# Fitting an antibody Fv to a UPF0033 domain

This site on the UPF0033 domain-containing protein from unclassified Pelagibacteraceae posed a mixed chemical problem. Acidic loops lay beside helices bearing both hydrophobic and charged side chains, and covering a charge costs energy unless a partner replaces the displaced water.

Target sequence: MKKKEIKHLDTKGYECPIPVLKTKKYIKNLEKNSIIHIESDDKLSEYDFKNFCNENNYNLLSVNKINNIIHIKIKI

Starting Fv: VH: EVQLVQSGAEVKKPGASVKVSCKASGYTYTTYMTHWVRQAPGQGLEWIGGISPEEGIPVYRRKFQGRVTMTADTSTSTVYMELSSLRSEDTAVYYCARSQLRISLGVWGQGTLVTVSS VL: DVQVTQSPSSLSASVGDRVTITCRSSQSLSNGGGKFITSWYLHKPGKAPQLLIYEEKNRASGVPDRFSGSGSGTDFTLTISSLQPEDFATYYCMQKGAATITFGQGTKVEIK

Folding the sequences together gives this model.
Amino acid sequence: MKKKEIKHLDTKGYECPIPVLKTKKYIKNLEKNSIIHIESDDKLSEYDFKNFCNENNYNLLSVNKINNIIHIKIKI
Amino acid sequence: EVQLVQSGAEVKKPGASVKVSCKASGYTYTTYMTHWVRQAPGQGLEWIGGISPEEGIPVYRRKFQGRVTMTADTSTSTVYMELSSLRSEDTAVYYCARSQLRISLGVWGQGTLVTVSS
Amino acid sequence: DVQVTQSPSSLSASVGDRVTITCRSSQSLSNGGGKFITSWYLHKPGKAPQLLIYEEKNRASGVPDRFSGSGSGTDFTLTISSLQPEDFATYYCMQKGAATITFGQGTKVEIK
């Protein structure tokens, strides 16, 4: 079975909802079931991505805060 | 120093459209949302929507969905709000505002009076 | 949609009075992961709104220390400790979610 590569998207410095908007644009060129690791430093981004995944039926795999950076993994 | 300068006052008839511009100077505007807020005579502040200038993707308040279009021209550091199918209750001062610290509206344009009358 | 209610809608006060304005959100922060950040604005006719308080309690640059903000959860308060002549205006709370902004209906502070 092929190992799926985790795609990375850096949205540090951007205000919500821009991280989600950038993610929407990024996803357009990705295969179904791709895993995306998003970095954000906006404190509202955790909630924005939770809503985004719920609205689009994406799987929110993890949310981890490390050194004031929010690391979000989603499966589309 | 950040400034937002809006286009001048407009007078429109019901059923027409209006397009208001908001030009940013003194900073790189692409990482923050630009929002539009209006105030009708005798009314409070009402959020219309916002746009990510770099991504060119707007978020609209549900009430305005279908009548409002927000666009951005990054080459001129200008965002636009167009409101269609105008009614008399759309008479208001329209403000653009930029987020400050990602959590508040710290920089405001001077406002644009739009009057809708027959 | 989140509803934001200010109280009172208007008040009459004298210079030197202590003024308290409250702002209540209709939606719980724990309901499906919603989170809102509250800020306060002063608005005078013919002028753009002015940011007073951001992130519930922090004064914006140049805002006098007679203005203070407090609160958490769904209930937030703006206090003016000693009203000055330039403080007669309409005050708005604003709640910012990730994708949305909602203003309270406003509180008009008038001279008695």

All structures and outcomes here were predicted rather than measured, and real binding may differ. Numbering is sequential along each chain. Binder residues carry VH or VL, and unprefixed residues belong to the target.

## Round 1: VH p.Arg102Lys

In CDR-H3, VH Arg102 formed a salt bridge with Asp41, hydrogen-bonded to the Gly13 and Asp41 backbones, and lay against Gly13, Glu15 and Asp42. The swap brought a gain in predicted affinity and was carried forward. Lysine kept every contact except those with Gly13, so the contacts did not explain the gain.

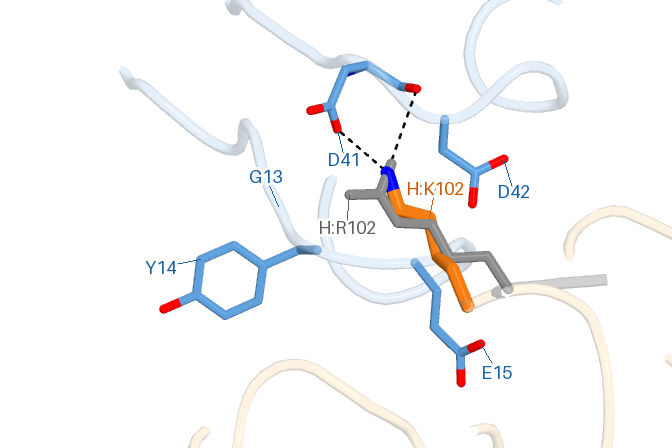
VH p.Arg102Lys, with the old side chain gray, the new one orange, and target residues including Gly13, Glu15 and Asp41 blue. Only one of the repeated predictions is pictured each time, with dashes for its possible hydrogen bonds; a bond that most other predictions lack is treated as absent in the text.

## Round 2: VH p.Tyr32Lys and VH p.Ser52Tyr

VH Tyr32 in CDR-H1 rested on Glu15, and VH Ser52 in CDR-H2 on Ile18. In the model, the pair appeared to leave the Fv worse at binding. Lysine only grazed Gly13 and Glu15, while the new tyrosine contacted Ile18 and hydrogen-bonded to Tyr14. VH Glu54 lost its Tyr14 packing and Lys22 salt bridge, possibly through crowding, though neither swap was tested alone.

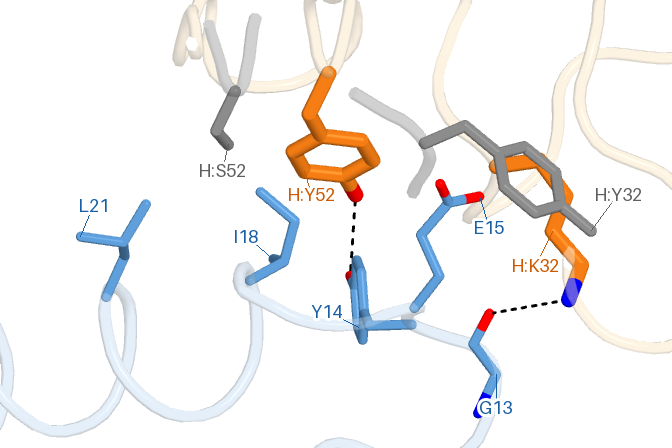
VH p.Ser52Tyr and VH p.Tyr32Lys near Tyr14, Glu15 and Ile18.

## Round 3: VH p.Glu55Gly

VH Glu55 in CDR-H2 leaned on Lys22 and paired with the charges of Lys22 and Lys25. Predicted affinity with glycine trailed that of the best design so far. Glycine made no lasting contact, the Fv shifted, and salt bridges from VH Glu54 and VH Lys102 disappeared. Lost side-chain support or a more flexible loop may have been responsible.

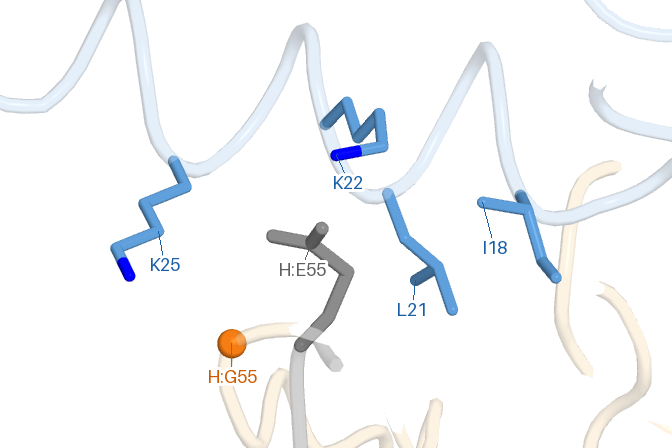
VH p.Glu55Gly near Leu21, Lys22 and Lys25.

## Round 4: VH p.Thr30Pro

VH Thr30 in CDR-H1 had no stable target contact. Predicted affinity came out about level, and the swap was set aside. Proline also stayed clear of the target, which probably explained the tolerance, although VH Glu54 lost its bridge to Lys22.

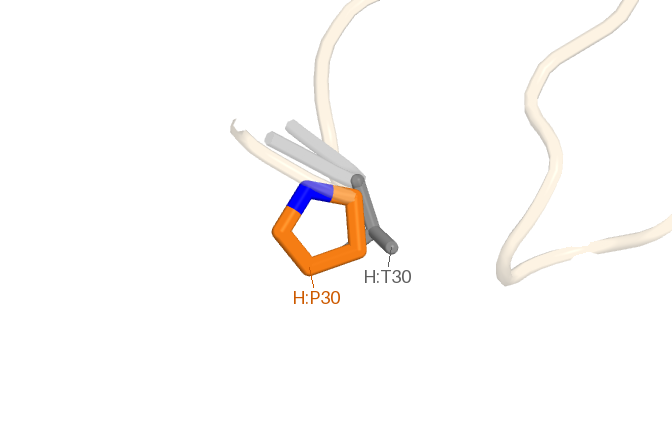
VH p.Thr30Pro, with the old binder overlaid on the new pose and no target residue close enough to draw.

## Round 5: VH p.Lys102Ile and VL p.Ala98Ile

VH Lys102 held Asp41 and touched Glu15 and Asp42, while VL Ala98 in CDR-L3 sat against Asp48. The modelled Fv appeared far worse at binding. It could not be placed reliably, leaving the new contacts unknown. Charge loss and crowding near Asp48 were both plausible causes.

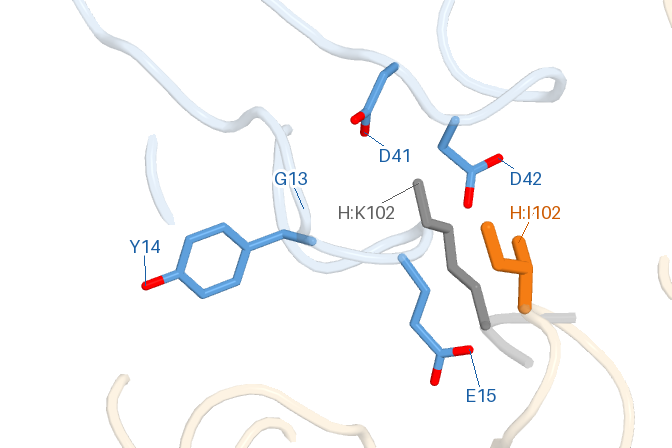
VH p.Lys102Ile, overlaid on the earlier pose near Glu15, Asp41 and Asp42.

## Round 6: VL p.Lys96Gly and VL p.Gly97Arg

In CDR-L3, VL Lys96 hydrogen-bonded to the Cys16 backbone, and VL Gly97 brushed Leu44. Computed affinity fell far below that of the best design so far. No dependable pose emerged. Net charge was unchanged, suggesting that the charge's placement or the loop's shape mattered.

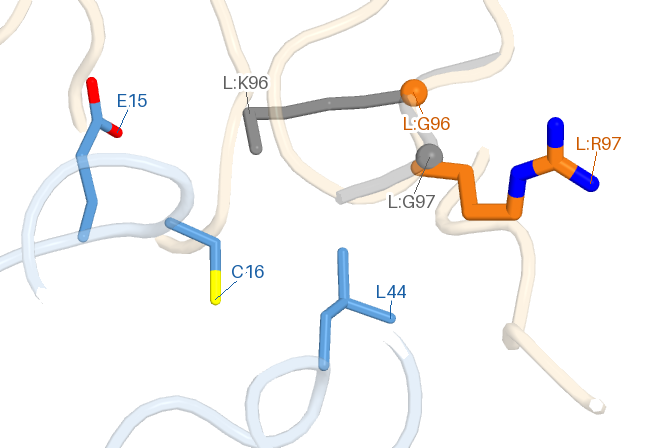
VL p.Lys96Gly and VL p.Gly97Arg, overlaid on the earlier pose near Glu15, Cys16 and Leu44.

## Round 7: VL p.Ala99Leu

VL Ala99 in CDR-L3 scarcely reached Pro17. The swap gave roughly the same predicted affinity and was not kept. Leucine met Val20 and Leu21 in a shifted pose, but the bridges from VH Glu54 to Lys22 and VH Glu55 to Lys25 broke. The gains and losses may have cancelled.

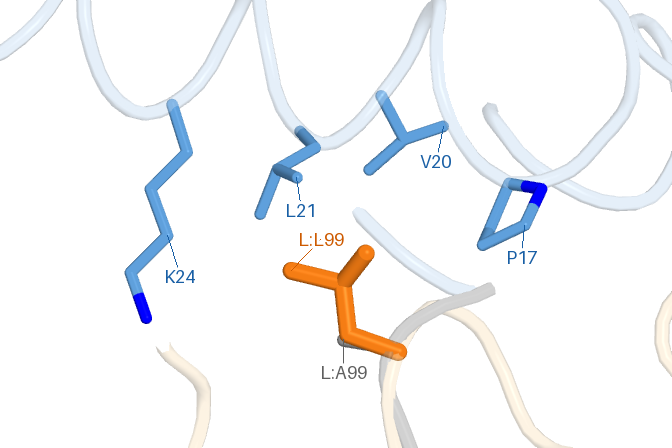
VL p.Ala99Leu near Pro17, Val20 and Leu21, with the old binder overlaid on the new pose.

## Round 8: VH p.Thr31Phe and VH p.Met33Tyr

Both CDR-H1 residues hydrogen-bonded to Glu15 through their backbones. VH Thr31 also touched Tyr14, and VH Met33 covered Glu15, Pro17 and Ile18. In the model, the pair left binding far weaker. There was no trustworthy pose to inspect, but two aromatic rings may have been too bulky for such a close approach.

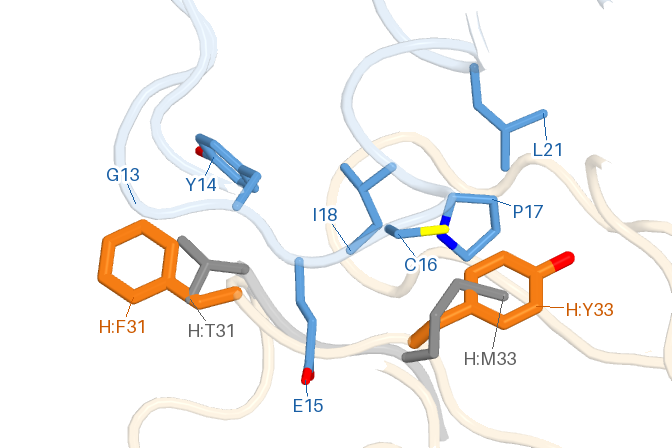
VH p.Met33Tyr and VH p.Thr31Phe with Tyr14, Glu15, Pro17 and Ile18.

## Round 9: VH p.Lys102Leu

VH Lys102 engaged both the carboxylate and backbone of Asp41. With leucine, expected affinity fell short of the best design so far. Leucine touched Glu15 and Asp41 but made neither polar bond, suggesting that this acidic patch needed more than hydrophobic bulk.

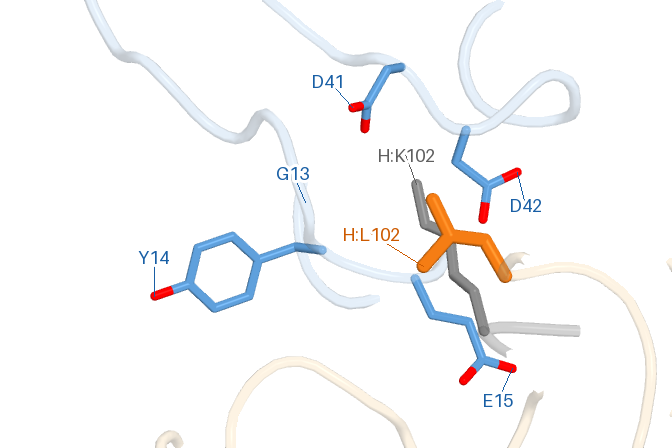
VH p.Lys102Leu near Glu15, Asp41 and Asp42.

## Round 10: VH p.Thr30Ser and VL p.Ala99Tyr

VH Thr30 lacked a steady partner, and VL Ala99 only skimmed Pro17. The result was a loss of predicted affinity. Serine stayed unengaged, while tyrosine reached Pro17, Leu21 and Lys24. The Fv moved, losing two CDR-H2 salt bridges and the packing of VH Thr31 on Tyr14, which perhaps outweighed the added contacts.

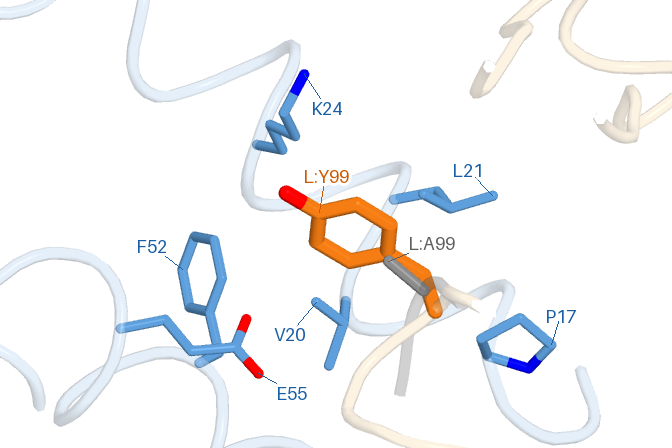
VL p.Ala99Tyr near Pro17, Leu21 and Lys24, with the old binder overlaid on the new pose.

## Round 11: VH p.Met33Val and VH p.Ser52Gly

VH Met33 spanned Glu15, Pro17 and Ile18, and VH Ser52 also met Ile18. The modelled variant appeared to bind less well. In an altered pose, valine retained only Pro17 and glycine just brushed Leu21. Shrinking both residues probably left Ile18 poorly covered.

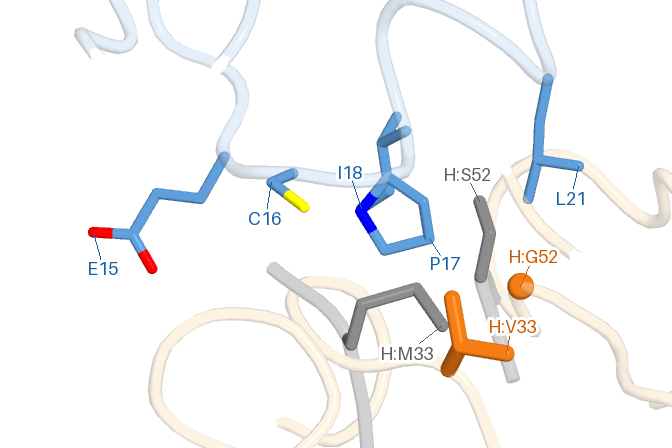
VH p.Met33Val and VH p.Ser52Gly near Pro17, Ile18 and Leu21.

## Round 12: VH p.Lys102Asn and VL p.Lys35Trp

VH Lys102 paired with Asp41, while VL Lys35 in CDR-L1 lay along Leu44 and Tyr47. Predicted affinity lagged behind that of the best design so far. Asparagine made only a glancing contact with Glu15, and tryptophan hydrogen-bonded to Tyr47 but left Leu44. The missing salt bridge echoed round 9, though either swap could have contributed.

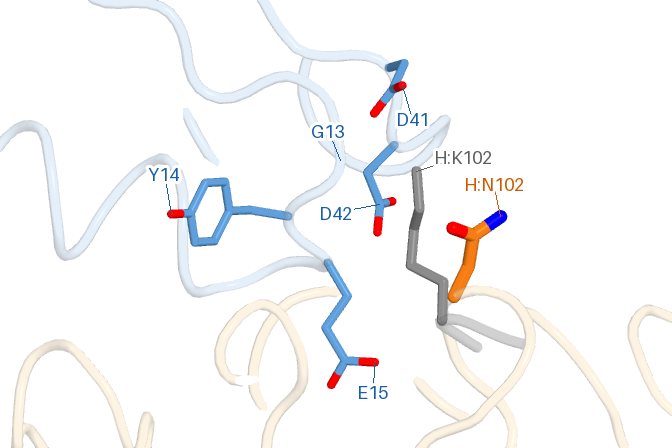
VH p.Lys102Asn near Glu15, Asp41 and Asp42.

## Round 13: VH p.Ile103Phe and VL p.Ala99Gln

VH Ile103 in CDR-H3 hardly reached Glu15, and VL Ala99 hardly reached Pro17. Predicted affinity rose, and both swaps were carried forward. Phenylalanine spread over Asp42, Lys43 and Leu44, while glutamine contacted Pro17 and hydrogen-bonded to Asp48. Both plausibly filled underused space, one with a broad ring and the other with an amide suited to a carboxylate.

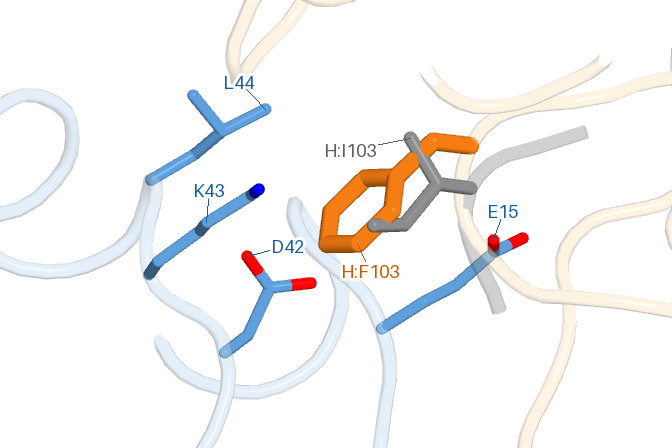
VH p.Ile103Phe near Asp42, Lys43 and Leu44.

## Round 14: VH p.Tyr32Phe and VL p.Glu55Asp

VH Tyr32 touched Glu15, and VL Glu55 in CDR-L2 formed a salt bridge with Lys43. In the model, binding appeared no better or worse, and neither swap was kept. Both contacts survived, suggesting that the ring and the charge mattered more than the hydroxyl or the acid's length.

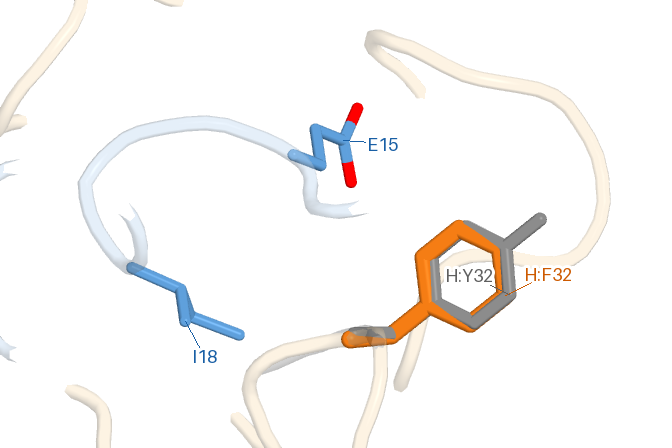
VH p.Tyr32Phe near Glu15 and Ile18.

## Round 15: VL p.Lys35Ile and VL p.Gln99Ala

VL Lys35 contacted Leu44 and Tyr47, and VL Gln99 engaged Pro17 and Asp48. Computed affinity roughly matched that of the best design so far, which stayed in place. Isoleucine preserved both contacts, whereas alanine kept only Pro17. This hinted that VH Phe103 mattered more in round 13, although isoleucine could have masked the cost of losing glutamine.

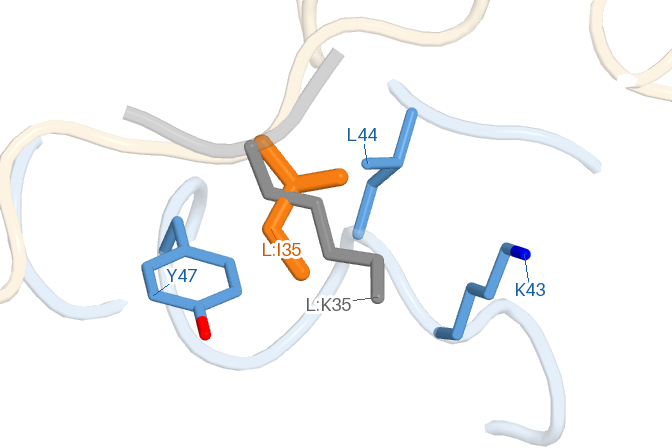
VL p.Lys35Ile near Lys43, Leu44 and Tyr47.

## Round 16: VH p.Met33Val and VL p.Asn31Leu

VH Met33 now covered Pro17, Ile18 and Leu21 and bonded to Glu15 through its backbone. VL Asn31 in CDR-L1 had no regular partner. Predicted affinity dropped. Valine touched Glu15 and Ile18, but both CDR-H1 backbone bonds to Glu15 vanished, even as VH His35 gained a bond to it. Leucine stayed unengaged, making the short, branched valine the likelier cause, though it was never tested alone.

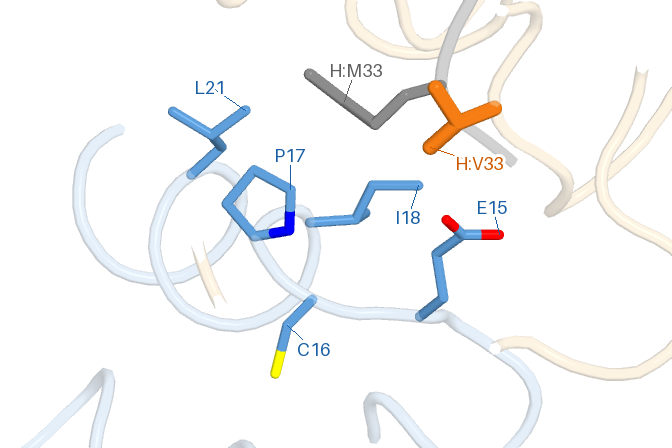
VH p.Met33Val near Glu15, Pro17 and Ile18.

## Round 17: VH p.Glu55Val and VH p.Lys102Arg

VH Glu55 lay against Lys22 and paired with its charge, while VH Lys102 bridged to Asp41. The modelled Fv appeared better at binding, and both swaps were kept. Valine settled against Leu21 and Lys22. Arginine retained the salt bridge, bonded to the Asp41 backbone and contacted Glu15, Asp41 and Asp42. Since arginine had trailed lysine in round 1, valine's hydrophobic fit was a plausible contributor, but the surrounding design had also changed.

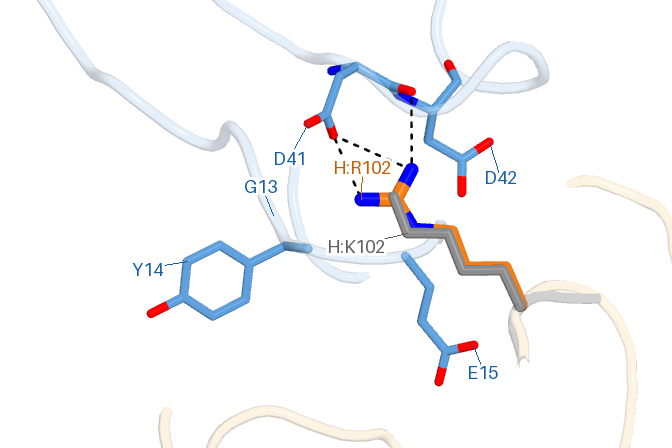
VH p.Lys102Arg near Glu15, Asp41 and Asp42.

## The resulting Fv and what the target favored

Round 17 gave the best design overall: VH: EVQLVQSGAEVKKPGASVKVSCKASGYTYTTYMTHWVRQAPGQGLEWIGGISPEVGIPVYRRKFQGRVTMTADTSTSTVYMELSSLRSEDTAVYYCARSQLRFSLGVWGQGTLVTVSS VL: DVQVTQSPSSLSASVGDRVTITCRSSQSLSNGGGKFITSWYLHKPGKAPQLLIYEEKNRASGVPDRFSGSGSGTDFTLTISSLQPEDFATYYCMQKGAQTITFGQGTKVEIK

Its predicted binding was far better than that of the start, from which it differed by VH p.Glu55Val, VH p.Ile103Phe and VL p.Ala99Gln.

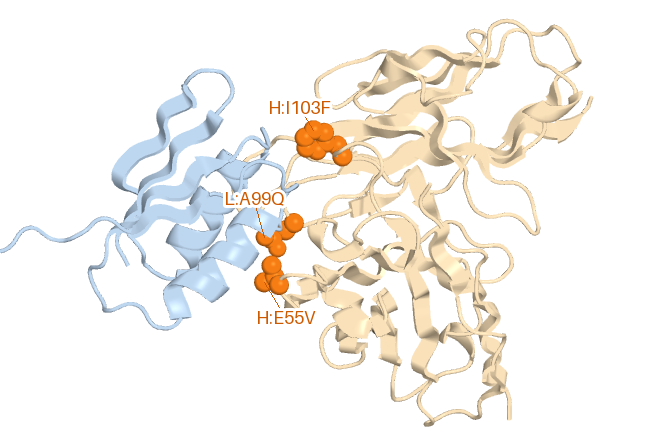
The whole final complex, with the target pale blue, the binder pale orange and side chains differing from the start as orange spheres.

The predictions favored a positive side chain at VH 102 facing Asp41, flexible VH Met33 over Pro17 and Ile18, and small VH Thr31 and VH Ser52 beside Tyr14 and Ile18. Around that core, the best combination placed an aromatic ring at VH 103 across Asp42 to Leu44, valine at VH 55 against Leu21, and VH Glu54 opposite Lys22.

On VL, it kept an acid at 55 for Lys43 and lysine at 96 for the Cys16 backbone, while VL 35 and VL 99 allowed some variety. The predictions argued against neutral residues at VH 102 and glycine at VH 55. On the evidence of paired swaps only, they also disfavored valine at VH 33, added aromatic bulk at VH 31, 33 or 52, and disturbing VL 96 to 98.